Designing a minibinder against a bacterial DUF3024 domain-containing protein

The target was a bacterial DUF3024 domain-containing protein: MPLSEFERERIEKLFGEYCRSKVPPHVRNQIRIEYKIRGSEVKLFECRPRYDDPSIWTEMPVARFKKDEKKNTWFLYCADRNSKWHLFESNAENKDIEKLLTEVERDTTGIFWG

The starting binder was: NKVFRELEKLFEEHQDIRKEIFVSEHLGDKEEYEKAIEEFEEWREKLKEIVEKNLEELEEFLRRLEQYEPYERYRRFIRLARRVRQ

All structures and outcomes below were computed, not measured, and real binding may differ.

The first step, Y71H, left the design a weaker predicted binder of the target. Y71, in binder helix 4, had rested against target K22, I31 and I33, and with histidine the binder could not be placed reliably. The smaller, more polar ring may have covered that greasy patch poorly, with nothing added to compensate. The starting design was kept.

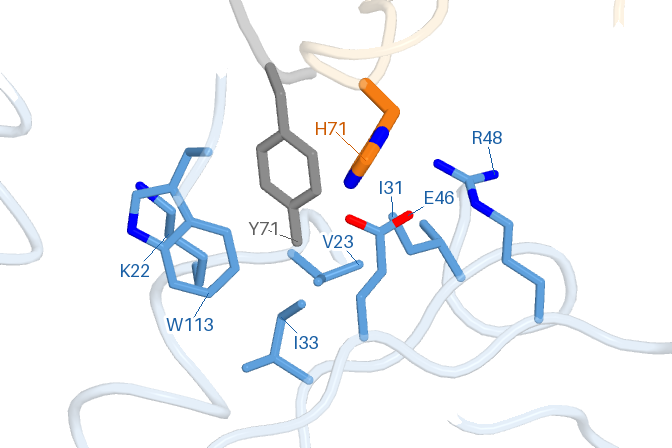
Y71H laid onto the earlier pose, with the old side chain gray, the new one orange and target residues, including K22, I31 and I33, blue. Only one of the repeated predictions is pictured each time, with dashes for its possible hydrogen bonds; the text goes by what most predictions agree on, which may be fewer bonds.

The R73L variant's predicted grip was looser than the starting design's, and it was dropped. R73, in binder helix 4, had formed a salt bridge with target E46 and lain against W113 and G114, despite the like charge of target R48 nearby. Leucine gave no dependable complex, plausibly because it could not pair with the glutamate.

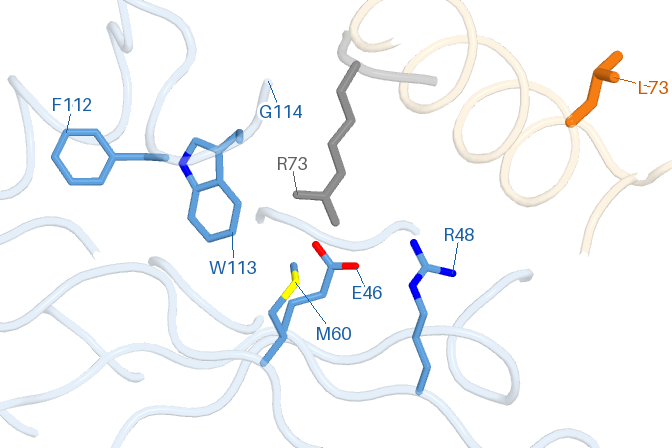
R73L laid onto the earlier pose, near target E46, R48, W113 and G114.

With R5M, F22Y and P70A together, modelled binding underperformed the starting design, which stayed in place. In binder helix 1, R5 had touched target Y51, and F22 had sat among target C78, F88, T109 and I111. The binder's loop residue P70 had only grazed target K22. The variant had no clear placement. Burying a tyrosine hydroxyl in a largely nonpolar pocket could have been costly, but no replacement was tested alone.

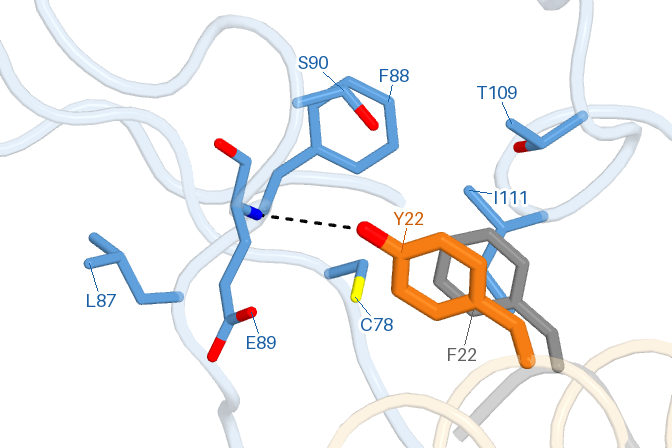
F22Y among target C78, F88, T109 and I111.

The next step combined H26Q, E69F and Y71P, and the prediction was a gain in affinity. In helix 1, binder H26 had leaned on target E89, whereas glutamine hydrogen-bonded to the backbone of target L87 and lay against F88. In the binder's loop, E69 had lacked a steady partner, while phenylalanine met the nonpolar ring of target P24. Proline gave up Y71's contacts, and binder Q67 and Y68 let go of target H26 and V27, respectively. The new contacts apparently outweighed these losses, though no single replacement could be credited. All three were carried forward.

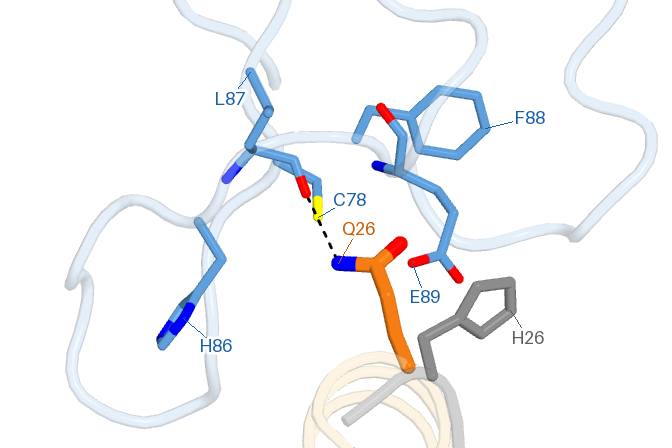
H26Q beside target L87, F88 and E89.

After K19L, the binder showed a large loss in predicted affinity relative to the best design so far. K19, in binder helix 1, had lain against target D80 and I111, and the variant found no convincing fit. Lysine offers a carbon chain to the isoleucine and a positive tip near the aspartate, so leucine probably suited only half of this site. Lysine stayed.

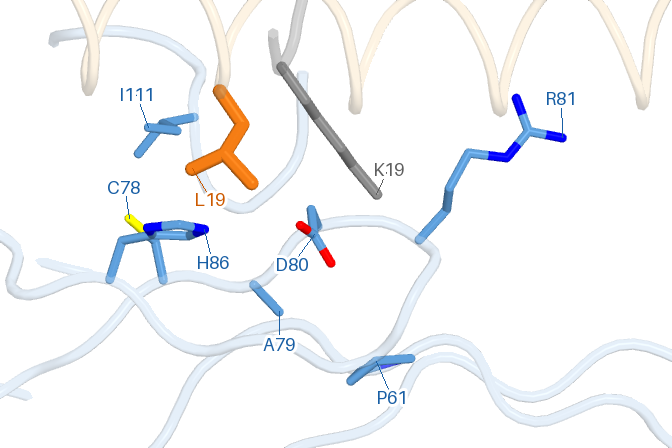
K19L near target D80, R81 and I111.

Swapping in Q26H, F69V and Y74D made a much weaker predicted binder, and the set was discarded. Binder Q26 had bonded to the backbone of target L87, F69 had covered target P24, and Y74 in helix 4 had hydrogen-bonded to target R48. The variant could not be positioned with confidence, even though aspartate might in principle pair with arginine. Any of the three replacements could have been responsible.

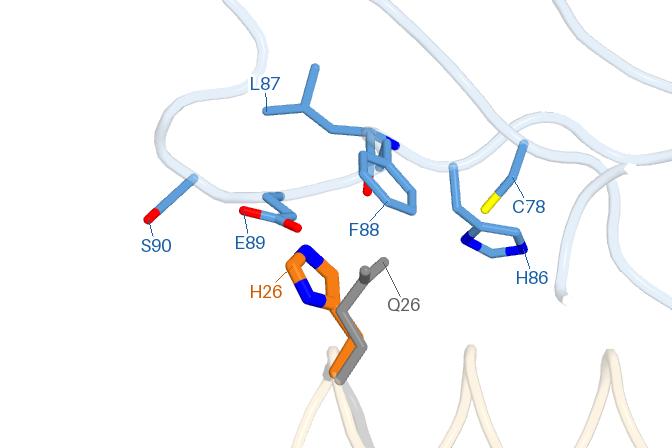
Q26H beside target L87, F88 and E89.

The E72D variant's modelled grip was about as tight as before. In binder helix 4, E72 had only brushed target W113 and G114, and aspartate brushed these and E105. Elsewhere, binder R18 and R76 gained hydrogen bonds to the backbone of target T109 and T108, respectively, and binder P70 met target K22, without evident benefit. The shorter acid seemed tolerated at this edge, but glutamate was retained.

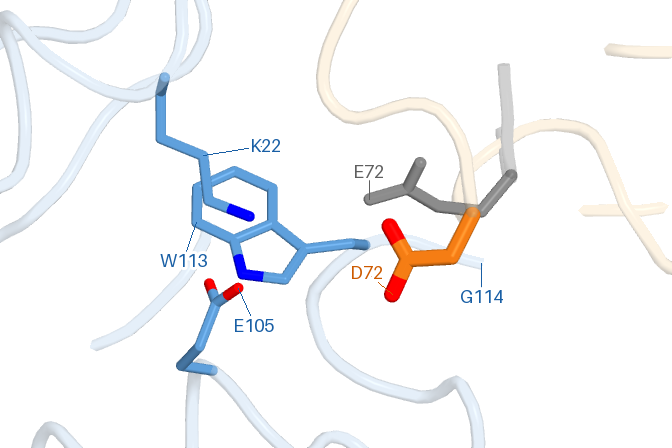
E72D with target K22, E105, W113 and G114.

With E20L, E39G and R73W, computed binding fell far short of the best design so far, and none was kept. Binder E20 in helix 1 had touched target R81, and E39 in helix 2 had formed a salt bridge with it. Binder R73 had paired with target E46 and bonded to the backbone of F112 and W113. No reliable complex emerged. Lost charge pairing was a likely cause, and glycine may also have loosened helix 2, but these effects were not separated.

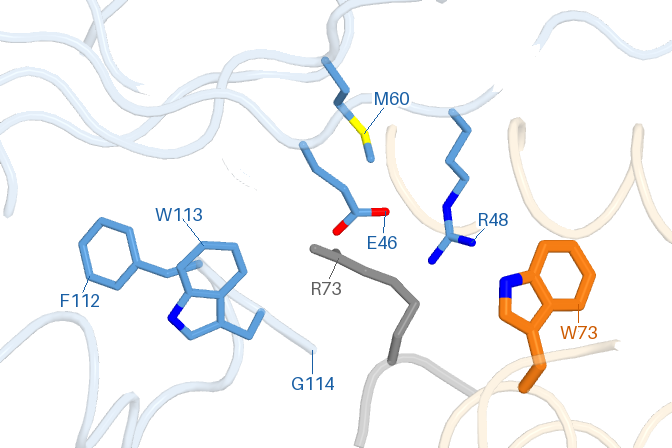
R73W laid onto the earlier pose, near target E46, F112 and W113.

Y74F read as a large loss in predicted affinity and was rejected. Binder Y74 in helix 4 had hydrogen-bonded to target R48, and with phenylalanine the binder's placement became uncertain. Because the replacement removed only the hydroxyl, that polar group seemed to supply something the ring alone could not.

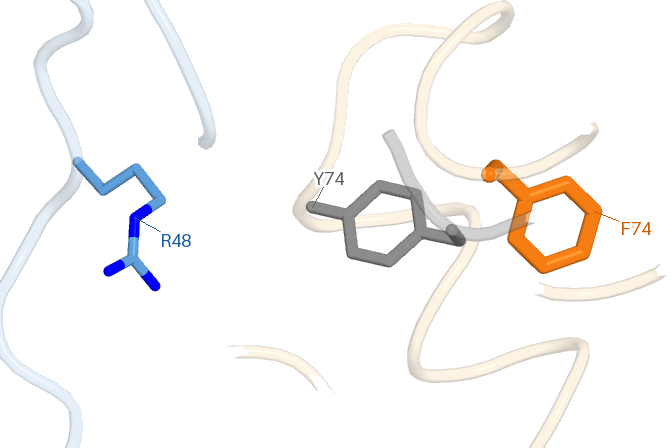
Y74F next to target R48.

After V23Q, expected affinity was far below that of the best design so far, so valine stayed. Binder V23 in helix 1 had nestled against target D80 and H86, while glutamine yielded no trustworthy arrangement. A longer, polar side chain may have fitted poorly where the helix ran close to the target.

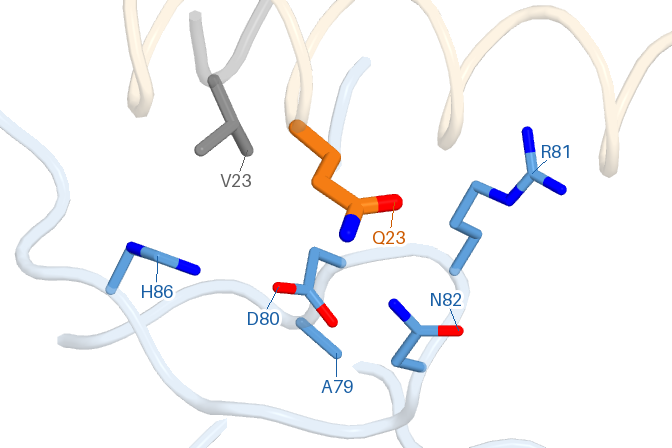
Binder V23Q near target D80, R81 and H86.

Swapping in R73L, now on the improved design, left a far weaker predicted binder and was again discarded. The binder's arginine had paired with target E46 and hydrogen-bonded to the backbone of F112 and W113. A leucine side chain can do neither, which probably explained why no clear binding mode remained.

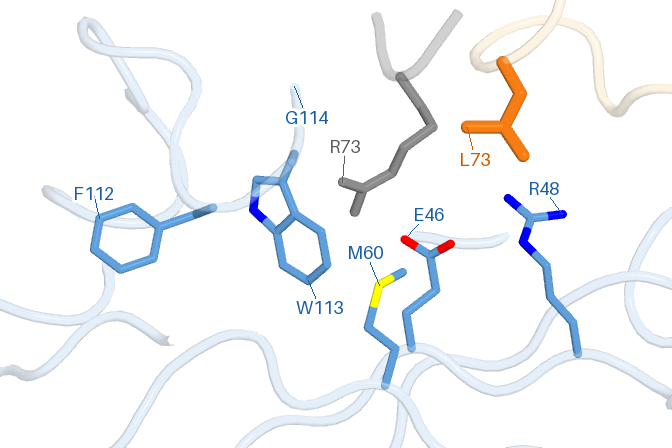
R73L laid onto the earlier pose, with target E46, F112 and W113.

The D16A variant's predicted grip was tighter than before. In binder helix 1, both aspartate and alanine rested against target R81, and binder K19 now reached that arginine too. Removing an acid beside an arginine might look harmful, but D16 had formed no salt bridge with it. Alanine may have steadied the helix and been cheaper to shield from water. It was carried forward.

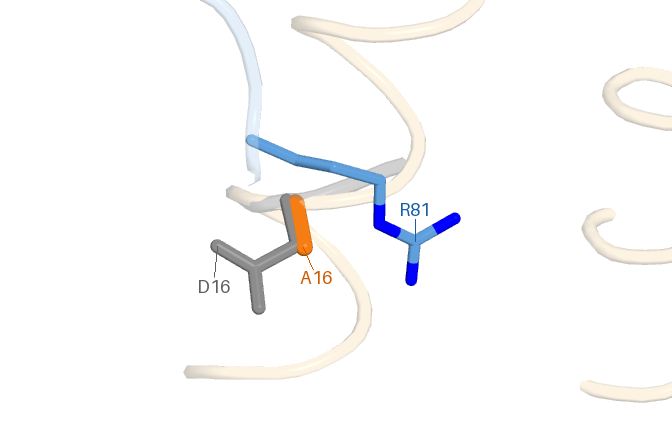
D16A next to target R81.

The Q26E variant's modelled binding underperformed the best design so far. Binder Q26 had by now been hydrogen-bonding to the backbone of target L87 and E89, whereas glutamate only skimmed E89 and S90. Binder F22 also lost target C78, and binder E72 lost a salt bridge to target K22 and contact with W113. Glutamate cannot donate a hydrogen bond as an amide does, and target E89 may have repelled it. Glutamine stayed.

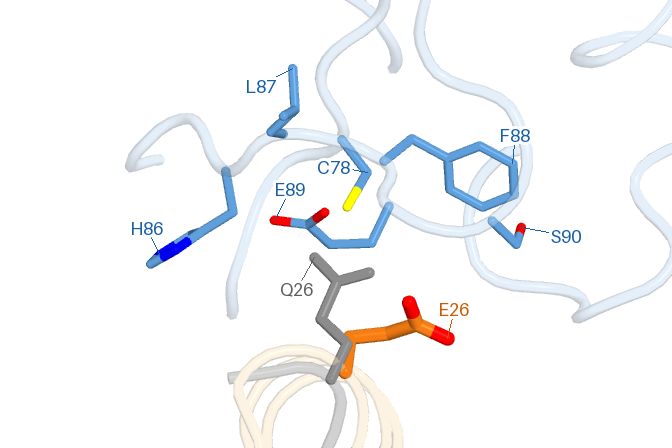
Q26E beside target L87, E89 and S90.

For Q15F, the prediction was a large gain in affinity. Q15 in binder helix 1 had made no lasting contact, but phenylalanine settled on target I111 and G114, probably extending the nonpolar surface buried around I111. Binder R18 gained contact with target G114, Q67 a backbone hydrogen bond with target Q30, and Y68 a hydrogen bond to target R48. Binder K19 left target R81, and binder E72 left target K22 and W113. The replacement was adopted.

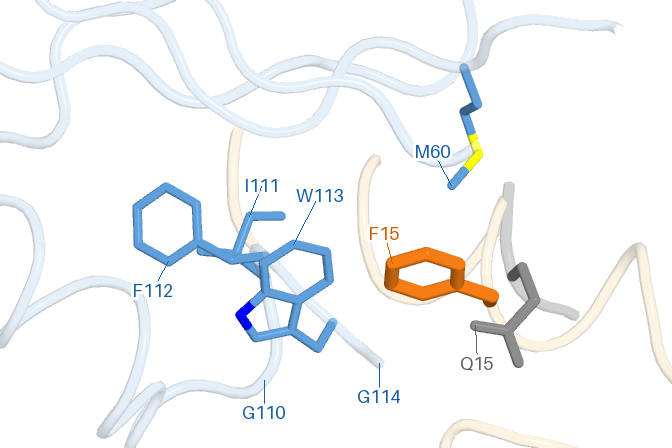
Q15F near target I111, W113 and G114.

After Q67E, the binder showed a loss in computed affinity, and glutamine was kept. Q67, in binder helix 3, had made a backbone hydrogen bond with target Q30, which glutamate scarcely reached. Binder R18 also slipped off target G114. Since the bond involved the backbone, the new charge may have acted indirectly by shifting this end of the helix.

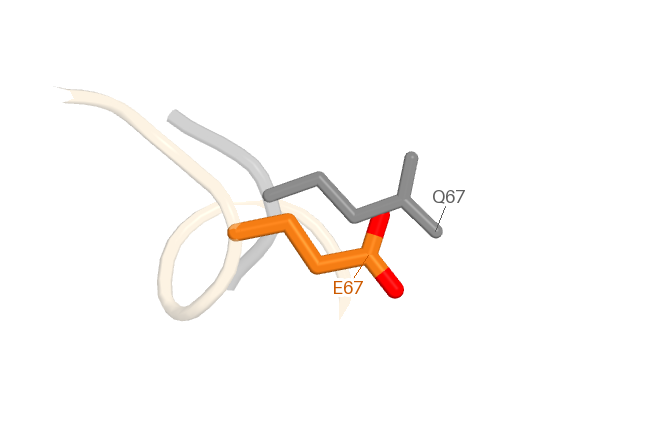
Q67E, with no target residue close enough to be drawn.

Swapping in H14S left a weaker predicted binder, so histidine stayed. Neither residue at this position in binder helix 1 touched the target steadily, yet binder Q67 lost its bond with target Q30 and binder Y68 came away from target R48. Direct contacts did not explain the result, although histidine may have supported the binder's own fold.

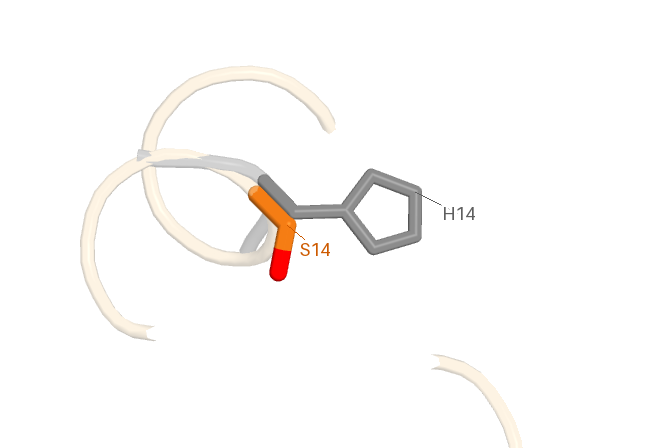
H14S, with no target residue near enough to be shown.

The E72I variant's expected grip was much looser than before, and it was dropped. Binder E72 had only grazed target G114, and isoleucine grazed K22 and E105 instead. The wider interface shifted: binder R18 traded target G114 for the T109 backbone, binder Q67 and Y68 lost their hydrogen bonds, and binder Y68 and F69 gained contact with target Q30 and R48, respectively. As aspartate had been tolerated, this peripheral position seemed to prefer an acid to a branched, greasy side chain.

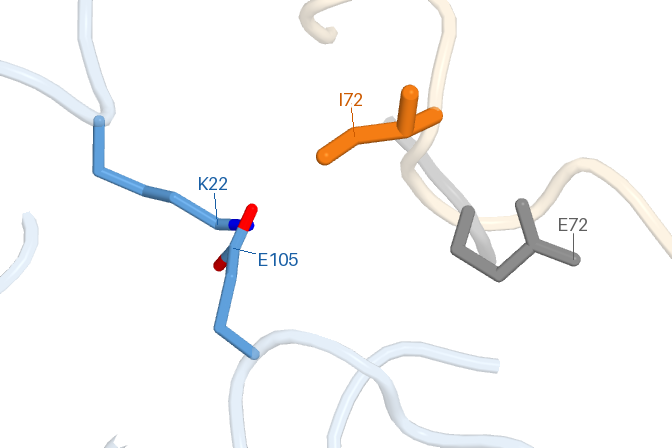
E72I with the old binder laid onto the new pose, near target K22 and E105.

With R73L tried on the design carrying F15, predicted binding fell far below the best design so far. Leucine made no steady contact, giving up the salt bridge to target E46, the bond to the W113 backbone and the contact with G114. Binder R18 also left target G114, and binder Q67 and Y68 lost their hydrogen bonds. The gains in helix 1 apparently could not stand in for the arginine, which was retained.

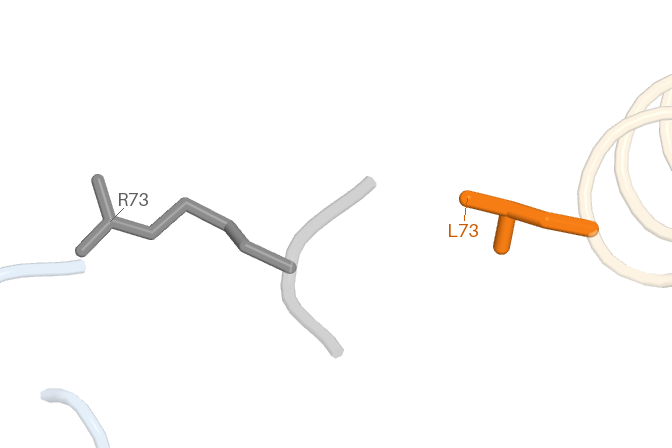
R73L with the old binder laid onto the new pose and no target residue close enough to be drawn.

The best design overall carried Q15F, D16A, H26Q, E69F and Y71P. It had a confidently modelled interface and was predicted to bind far better than the start. Its sequence was: NKVFRELEKLFEEHFAIRKEIFVSEQLGDKEEYEKAIEEFEEWREKLKEIVEKNLEELEEFLRRLEQYFPPERYRRFIRLARRVRQ

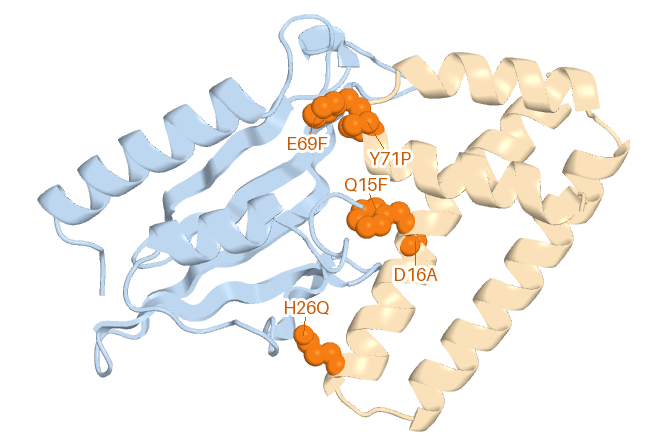
The whole final complex, with the target pale blue, the binder pale orange and side chains that differ from the start as orange spheres.

The predictions favored a binder whose helix 1 covered the target's nonpolar surface around I111, with F15 reaching target G114 and F22 reaching target C78, F88 and T109. Along that helix they favored alanine at 16 against target R81, lysine at 19 across target D80 and I111, compact valine at 23 against target D80 and H86, and a neutral amide at 26 for the backbone of target L87 and E89. Binder E20 and E39 remained beside target R81, though neither was tested alone.

On the other side of the interface, the predictions favored arginine at binder 73 for target E46 and the W113 backbone. In the binder's loop, Y68 bonded to target R48, and F69, introduced only in combination, lay on target V23, P24, V27 and I31. Tyrosine was preferred at binder 74, although its bond to target R48 was absent from the final complex. The predictions disfavored nonpolar replacements at binder 19, 72, 73 and 74, glutamate at 26 or 67, glutamine at 23 and serine at 14. Positions 14 and 72 mattered despite making little or no contact with the target.